The target is an AsnC/Lrp ligand binding domain-containing transcription regulator from the TACK group.

Target sequence: MSWLVKACVLIKAVPTKMDNILRYLQGLPQVRKAYFVYGRFDIACFIEAGSPSEVAELTAKINSVEGVRSTETLMEA

Starting antibody Fv, numbered sequentially along each chain: VH: EVQLVESGGGLVKPGGSLRLSCAASGFSFSDYWMSWVRQTPEKRLEWVATIDDDGSDTYFPDSVQGRFTISRDNAKNSLYLQMNSLRAEDTAVYYCARSSKNIRGIGIWSWGQGTTVTVSS VL: DIVMTQTPLSLSVTPGQPASISCKSSQSLLDDGGLTSLNWYLQKPGQSPQLLIYLVSDRASGVPDRFSGSGSGTDFTLKISRVEAEDVGVYYCLQGTHLPPTFGGGTKVEIK

In silico complex, binder last:
Amino acid sequence: MSWLVKACVLIKAVPTKMDNILRYLQGLPQVRKAYFVYGRFDIACFIEAGSPSEVAELTAKINSVEGVRSTETLMEA
Amino acid sequence: EVQLVESGGGLVKPGGSLRLSCAASGFSFSDYWMSWVRQTPEKRLEWVATIDDDGSDTYFPDSVQGRFTISRDNAKNSLYLQMNSLRAEDTAVYYCARSSKNIRGIGIWSWGQGTTVTVSS
Amino acid sequence: DIVMTQTPLSLSVTPGQPASISCKSSQSLLDDGGLTSLNWYLQKPGQSPQLLIYLVSDRASGVPDRFSGSGSGTDFTLKISRVEAEDVGVYYCLQGTHLPPTFGGGTKVEIK
């Protein structure tokens, strides 16, 4: 039985830190894909996790990375 | 849950070839980089190959460069390792693995059950 | 290639007691972006390796909090605060900062 929680974490970032943030995201077990985007946010990060609490823990870690200004997490129903 | 099932191992003479397969399920296979890692009879773990998400870039250590080819079929959720010019030192259990999307920060996340390759006269 | 040296090669632990495993690299594992790709794996008897710790100190999903990782530069440690019977097996570190990624030689943990 597989349970899979999917989410998209939208990130606002300090411009000079965007490459470092993307590389950090690409080295995480839960991250499917991450891209630079244009608009209100700078990076879109798509994750698969074993539980909603794991999504919350990962989001907290992402918010603490140098250069991350804010995040918004969109959970898939 | 993530499942990775390797097949294609066997006994082969030095200089021979084998093709390993790995069937993946339980995750978005086409979004992830994949790797092969082997474990020798002495229980040492050695990285063997990495392939990016669409198969455009492949990476190998010097010990297998030119002899091994890694490929994937995202429509079939399958990963392959073609091993040519096999040597005794290639004897190992070969693991299929889900890996990080950064060659300068390689991590191995999920491991299959392994398939045994024995290279012997 | 980066040499990863694990010590001890084996250790025998009374259940409920702590265990500590060292992994030392021949070069710093800190990259130019401030990241250190040092991971720990447990291979239980008859099983494939499983991820315990990534990025030096982050626990993988489902890994109990009795496992902790620490270190920087060239010196890294995995600690088990209270060893349980299910923790028996061989522990490996992996550096992924430098190509090719390389594993330590393993540390066998047994119950006395």

Every structure here is computed, so all statements about binding are predictions rather than measurements.

Heavy-chain R98Y/S100N with light-chain Y54K, placed in the starting design, shifts predicted binding sharply for the worse. Heavy-chain Arg98 and Ser100 originally just graze the target, while light-chain Tyr54, a framework residue, rests against target Pro29. The candidate has no reliable pose. Trading a ring that suits proline for a flexible, charged lysine may hurt, but the mutations cannot be judged separately.

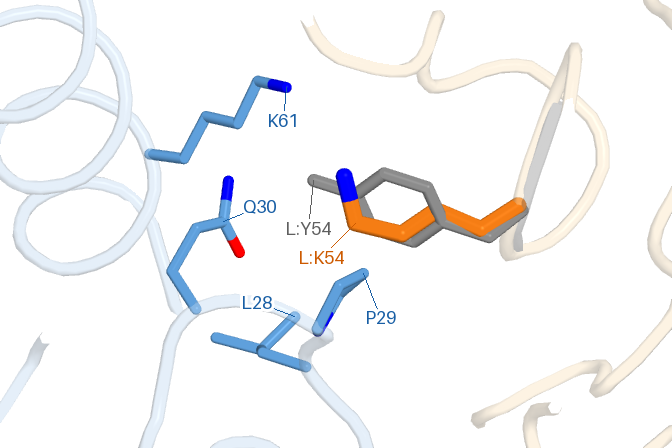
Light-chain Y54K laid onto the earlier pose near target Leu28, Pro29, Gln30 and Lys61, with the old side chain gray, the new one orange and target residues blue. Here and below, any dashes link polar atoms that lie close in one sampled model; a bond that most other predictions lack is treated as absent in the text.

With heavy-chain S28A/S100R and light-chain D58S, predicted binding deteriorates severely versus the incumbent, which is still the starting design. Alanine cannot make heavy-chain Ser28's hydrogen bond to target Glu48, and serine lacks the charge for light-chain Asp58's salt bridge to target Lys61. Arginine also adds bulk beside target Gln26 and Gly27. No convincing complex emerges to show which matters most.

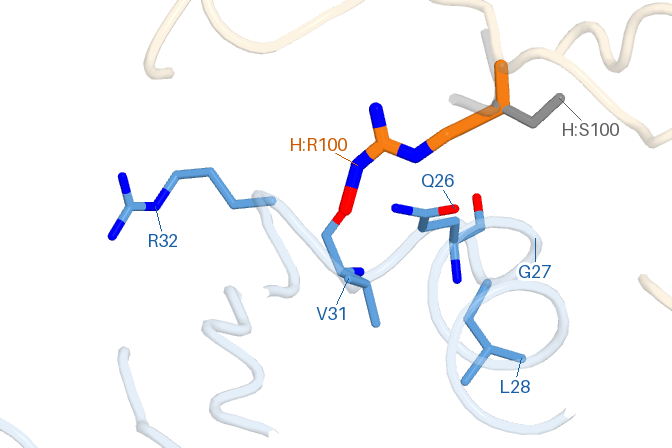
Heavy-chain S100R beside target Gln26, Gly27, Leu28, Val31 and Arg32.

Carrying heavy-chain S28R/S100D and light-chain L35I, the binder forms a far weaker predicted interaction than the incumbent. Light-chain Leu35 normally lies against target Arg23 and Tyr24, and the candidate cannot be placed with confidence. Heavy-chain position 100 has now taken neutral, positive and negative replacements in poorly faring candidates, hinting that size matters more than charge there.

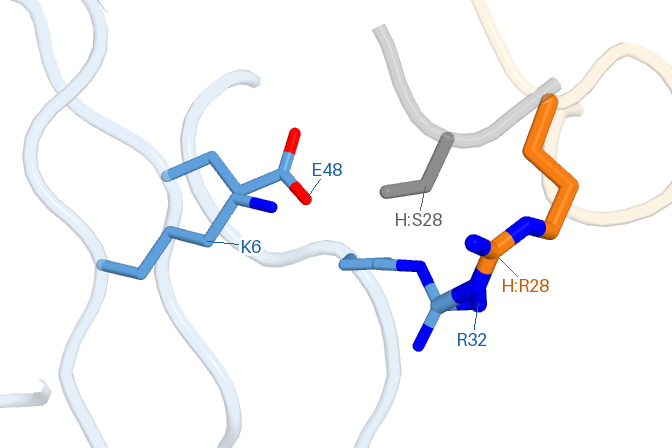
Heavy-chain S28R with target Lys6, Arg32 and Glu48.

Heavy-chain S28L with light-chain Y54R leaves the modelled hold on the target much looser, again without a dependable pose. Leucine offers no hydrogen bond to target Glu48. Arginine removes the aromatic ring from target Pro29 and brings positive charge toward target Lys61, either of which could be costly.

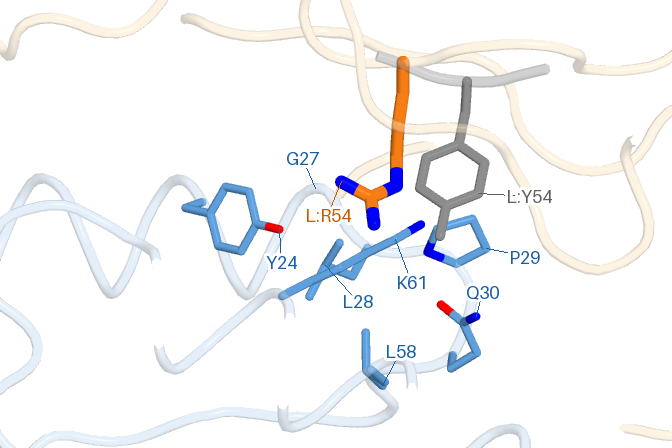
Light-chain Y54R among target Tyr24, Gly27, Leu28, Pro29, Gln30, Leu58 and Lys61.

Introducing heavy-chain K101N/R104G and light-chain H98Y keeps predicted affinity about the same. Heavy-chain Asn101, in CDR-H3, retains the lysine's hydrogen bonds to the backbone of target Gln26 and Arg32. Glycine removes a positive charge near target Arg23, and heavy-chain Asp53 gains a salt bridge to target Lys33, yet no net benefit appears. Light-chain position 98 makes no lasting contact either way. The incumbent stays.

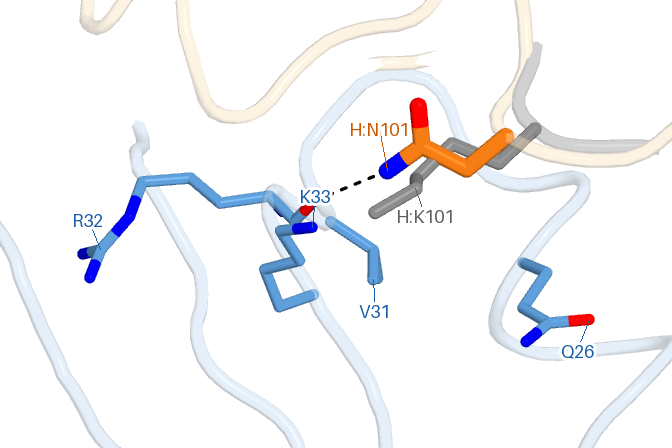
Heavy-chain K101N next to target Gln26, Val31, Arg32 and Lys33.

The verdict on heavy-chain N102Y with light-chain Y54H is reduced predicted binding. Heavy-chain Tyr102 keeps the asparagine's contact with target Arg23 and adds a hydrogen bond to it. Light-chain His54, however, only skims target Pro29, where tyrosine sat snugly, and nearby light-chain contacts rearrange. The smaller, more polar ring plausibly covers the proline too poorly, in keeping with the lysine and arginine candidates.

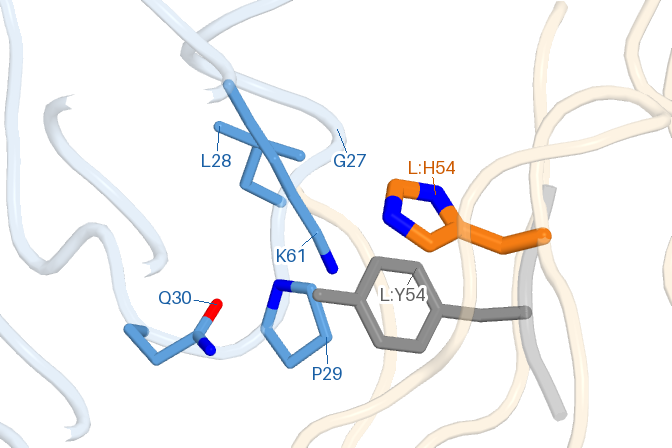
Light-chain Y54H near target Gly27, Leu28, Pro29, Gln30 and Lys61.

Heavy-chain K101N/G105N/W109F, placed in the incumbent, shifts predicted binding favorably. Within CDR-H3, Asn101 keeps its backbone bonds, Asn105 adds a hydrogen bond to the backbone of target Arg23 that glycine never made, and Phe109 covers target Gly27, Leu28 and Pro29 as tryptophan did. Heavy-chain Arg98 now bonds to the backbone of target Pro29, and heavy-chain Ser100 settles against target Gly27. Heavy-chain Asp53 pairs with target Lys33, while light-chain Ser61 loses its bond to target Glu54. The loop seems to seat more closely, though no single mutation can take the credit. All three carry forward in the new incumbent.

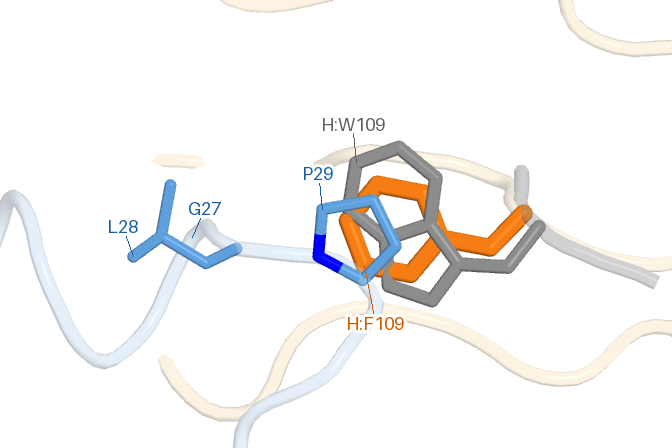
Heavy-chain W109F against target Gly27, Leu28 and Pro29.

With heavy-chain Y32W and light-chain L35W, predicted binding falls below the incumbent's. Heavy-chain Trp32 keeps the tyrosine's hydrogen bond to target Glu48 and spreads over target Gln30, Val31 and Arg32. Light-chain Trp35 reaches target Asn20 and Val65 and stays on Tyr24, but leaves Arg23. Meanwhile, heavy-chain Arg98 trades its bond to target Pro29 for a salt bridge to Glu48, and heavy-chain Ser100 lifts off target Gly27. The bulky rings may win their contacts by displacing CDR-H3.

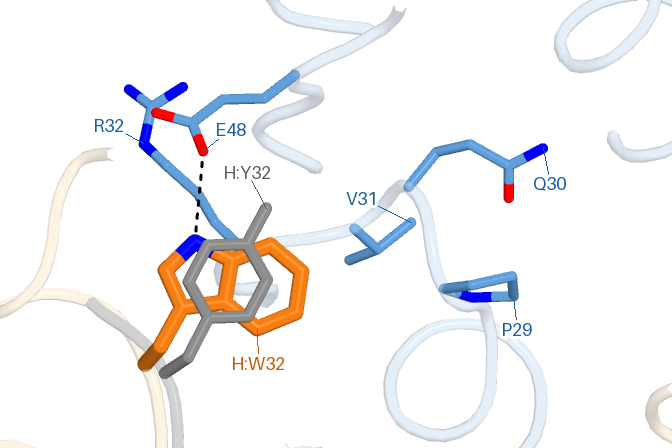
Heavy-chain Y32W alongside target Pro29, Gln30, Val31, Arg32 and Glu48.

Carrying heavy-chain R104H/F109H, the binder makes a weaker modelled interaction than the incumbent. Heavy-chain His104 hardly reaches target Arg23, which the arginine leaned on despite their like charges. Heavy-chain His109 hydrogen-bonds to the backbone of target Gly27 and still meets Pro29, but gives up Leu28. A polar bond may be poor compensation for lost hydrophobic contact here.

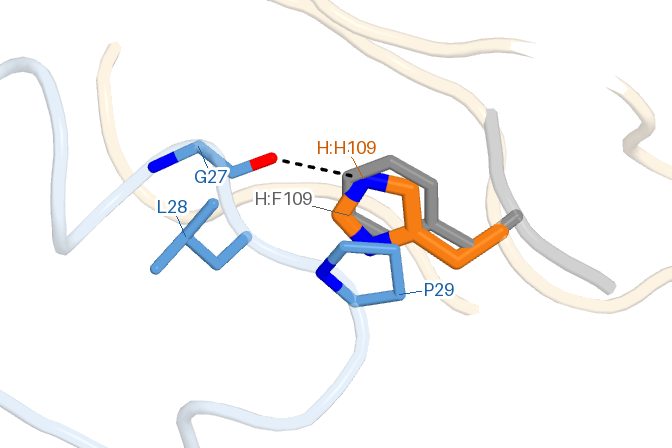
Heavy-chain F109H with target Gly27, Leu28 and Pro29.

Heavy-chain F109E with light-chain G33S leaves the predicted grip far looser, with no trustworthy pose. Glutamate puts a charge where phenylalanine covered the nonpolar target Leu28 and Pro29, and burying it would probably be expensive. Serine could also disturb the CDR-L1 backbone, where light-chain Gly33 hydrogen-bonds to target Asn20.

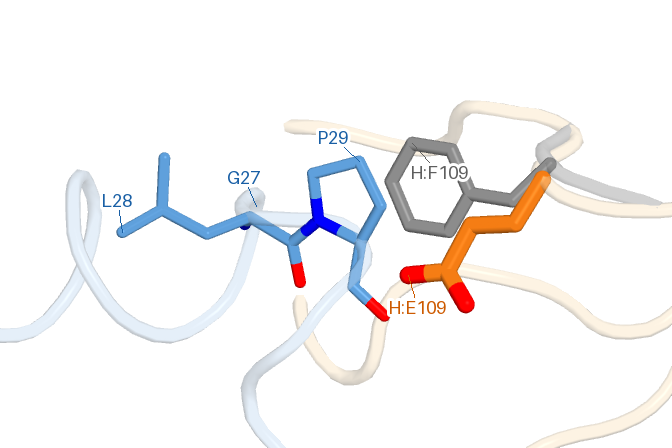
Heavy-chain F109E laid onto the earlier pose beside target Gly27, Leu28 and Pro29.

Introducing heavy-chain N105K and light-chain L35I lowers predicted affinity. Lysine loses heavy-chain Asn105's bond to the backbone of target Arg23 and finds no replacement. Light-chain Ile35, branched closer to its backbone than leucine, keeps target Tyr24 but loses Arg23. Heavy-chain Asn101 also drops its backbone bond to target Gln26, suggesting that the whole grip on this helix slackens.

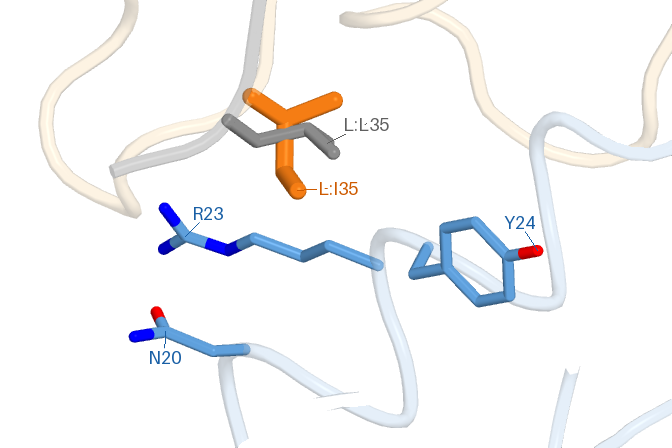
Light-chain L35I near target Asn20, Arg23 and Tyr24.

The verdict on heavy-chain S28T/R104Y is essentially unchanged predicted binding. Threonine preserves the hydroxyl that bonds to target Glu48, though the serine's backbone bond to it disappears. Heavy-chain Tyr104 only brushes target Arg23. Since glycine was also tolerated at position 104, that side chain probably contributes little. Neither mutation is kept.

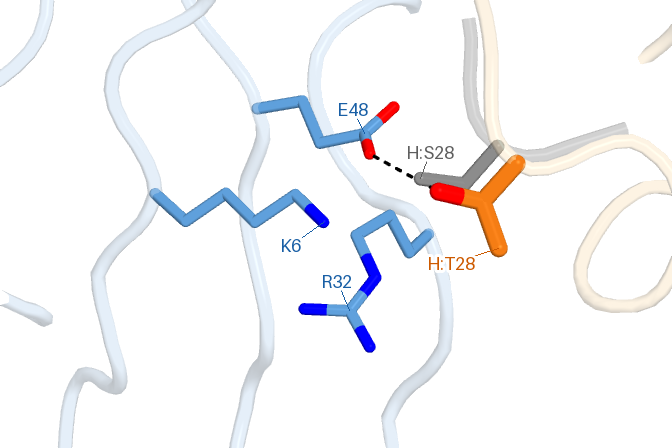
Heavy-chain S28T with target Lys6, Arg32 and Glu48.

Heavy-chain F109A with light-chain D58V, placed in the incumbent, shifts predicted binding strongly for the worse, and no credible pose remains. Alanine is too short to replace the ring over target Gly27, Leu28 and Pro29, and valine cannot form the salt bridge to target Lys61. Either loss could contribute.

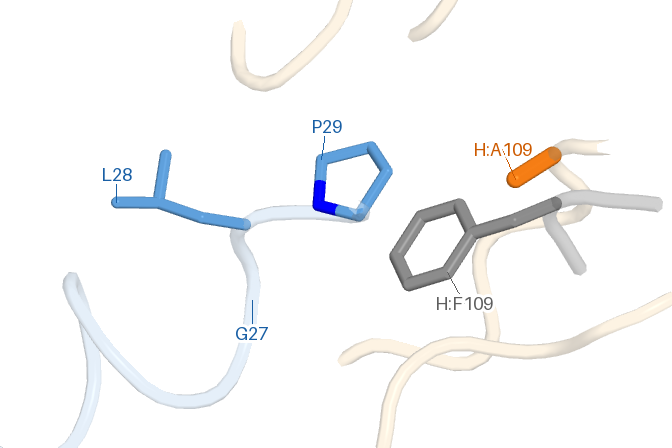
Heavy-chain F109A beside target Gly27, Leu28 and Pro29.

With heavy-chain G107S and light-chain A60F, predicted binding improves over the incumbent. Light-chain Ala60, in CDR-L2, had no stable contact, whereas Phe60 reaches target Pro29, joining light-chain Tyr54 and heavy-chain Phe109 around it. Aromatic faces pack well against proline, so this is a plausible source of the gain, even as heavy-chain Phe109 slips off target Gly27. Heavy-chain position 107 makes no lasting contact before or after, but an effect on loop shape cannot be excluded. Both mutations join the incumbent.

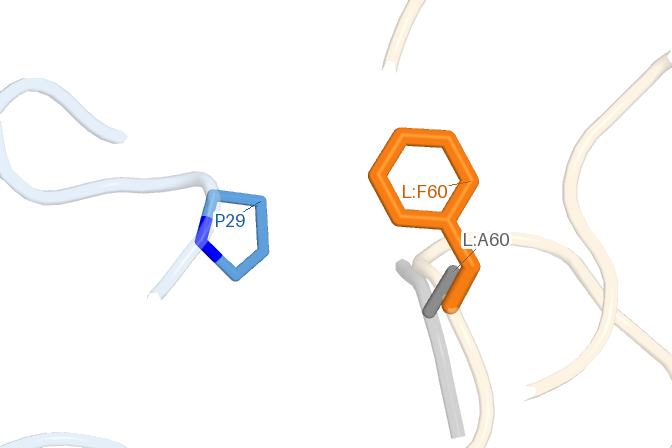
Light-chain A60F next to target Pro29.

Carrying heavy-chain N101D/F109W, the binder forms a much weaker predicted interaction, and its placement becomes uncertain. Heavy-chain Asn101 bonded to the backbone of target Gln26, Val31 and Arg32, and aspartate lacks a side-chain donor for backbone carbonyls. Tryptophan was accommodated at position 109 in the starting design, so the aspartate is a reasonable suspect, although the larger ring might fit less well now that light-chain Phe60 shares target Pro29.

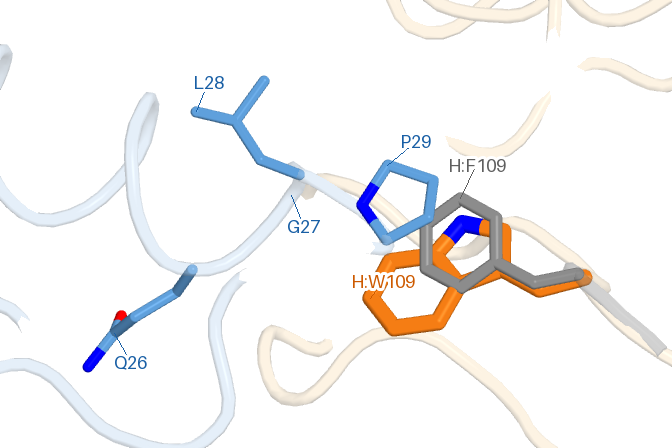
Heavy-chain F109W near target Gln26, Gly27, Leu28 and Pro29.

Heavy-chain G26Y/F109M leaves the computed hold far looser than the incumbent's. Methionine still meets target Pro29 but loses Leu28, perhaps because a flexible chain covers less than a flat ring. Heavy-chain Gly26 only grazed target Leu4, and tyrosine finds no steady partner. These modest contact changes do not fully explain so large a drop.

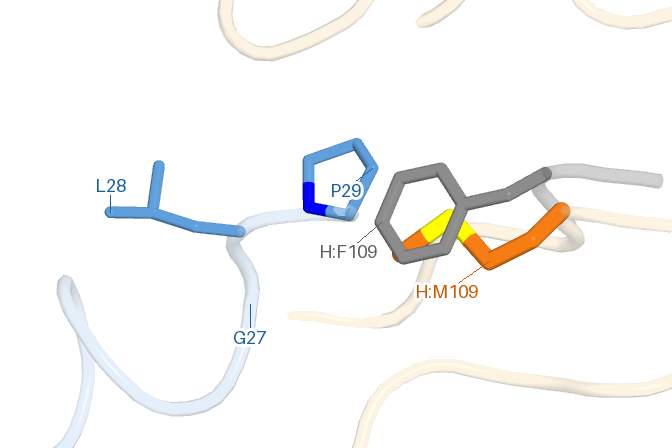
Heavy-chain F109M against target Gly27, Leu28 and Pro29.

Introducing heavy-chain Y32I/I106F raises predicted affinity. Heavy-chain Ile32, in CDR-H1, stays against target Arg32 but gives up the tyrosine's hydrogen bond to target Glu48. Heavy-chain Ser28 also leaves target Glu48 and moves onto Arg32, and heavy-chain Asp53 loses its salt bridge to target Lys33. Heavy-chain position 106 has no lasting target contact with either side chain. The contacts do not readily explain the gain, but they show that the bonds to Glu48 are dispensable in this setting. The candidate becomes the incumbent.

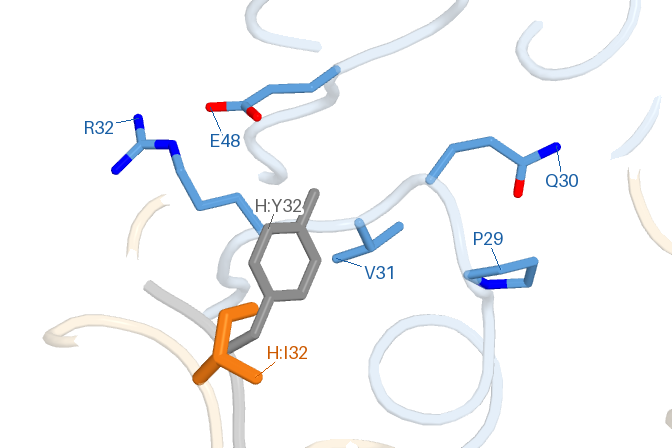
Heavy-chain Y32I with target Pro29, Gln30, Val31, Arg32 and Glu48.

The verdict on heavy-chain N102E/F109A is greatly reduced predicted binding. Glutamate lies against target Arg23 and Gln26, but loses the asparagine's hydrogen bond to Gln26 and forms no salt bridge to Arg23. Alanine keeps only target Pro29, losing Leu28. The loop shifts, with heavy-chain Asn105 and Ser107 moving onto target Gly27 and heavy-chain Arg98 pairing with target Glu48, but these new contacts apparently cannot make up the difference.

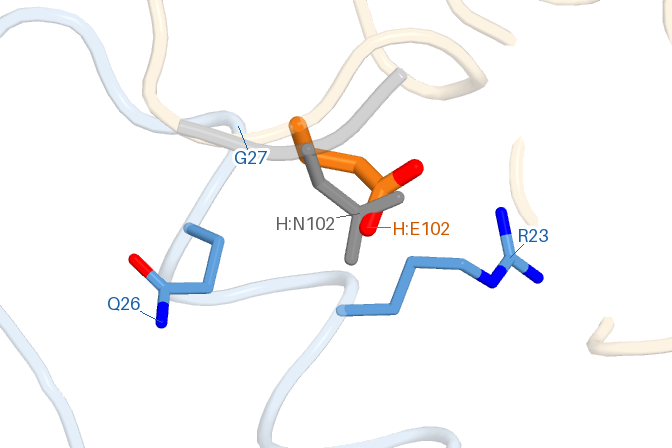
Heavy-chain N102E beside target Arg23, Gln26 and Gly27.

The best design overall carries heavy-chain Y32I/K101N/G105N/I106F/G107S/W109F and light-chain A60F. It is predicted to bind far better than the starting design, with a confidently modelled interface.

Final sequence: VH: EVQLVESGGGLVKPGGSLRLSCAASGFSFSDIWMSWVRQTPEKRLEWVATIDDDGSDTYFPDSVQGRFTISRDNAKNSLYLQMNSLRAEDTAVYYCARSSNNIRNFSIFSWGQGTTVTVSS VL: DIVMTQTPLSLSVTPGQPASISCKSSQSLLDDGGLTSLNWYLQKPGQSPQLLIYLVSDRFSGVPDRFSGSGSGTDFTLKISRVEAEDVGVYYCLQGTHLPPTFGGGTKVEIK

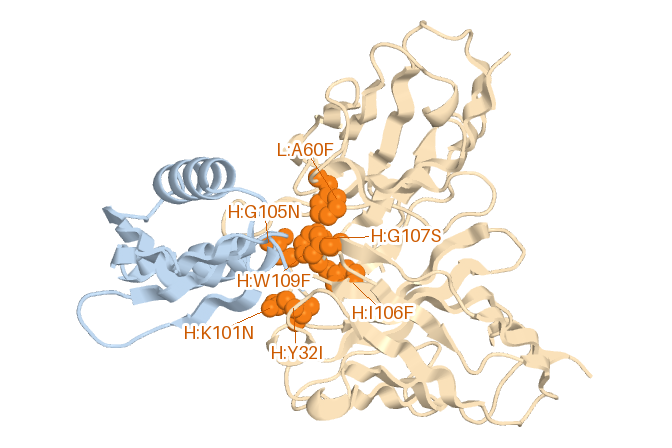
The whole final complex, with the target pale blue, the binder pale orange and side chains that differ from the start shown as orange spheres.

The predictions favor a binder that surrounds target Pro29 with aromatic rings: tyrosine at light-chain 54 and phenylalanine at light-chain 60 and heavy-chain 109, the last also covering target Leu28. Along the neighboring helix, they favor compact, neutral polar side chains, with serine at heavy-chain 100 and asparagine at 101, 102 and 105 meeting target Arg23, Gln26, Gly27 and the backbone of Arg32. Leucine at light-chain 35 and 55 supplies nonpolar contact with target Tyr24.

The favored design also answers the target's positive charges with aspartates: light-chain 31 and 32 for Arg23, light-chain 58 for Lys61, and heavy-chain 31 for Arg32, against which heavy-chain Ser28 and Ile32 also rest. Hydrogen bonds to target Glu48 appear optional.

Because mutations always came in groups, the warnings are inferences. The predictions disfavor charged, small or flexible replacements for the rings around target Pro29, histidine in their place, anything larger than serine at heavy-chain 100, acidic residues at heavy-chain 101 or 102, and reshaping light-chain Leu35. Extra contacts seem to offer little when they come at the cost of CDR-H3's close fit along the target backbone.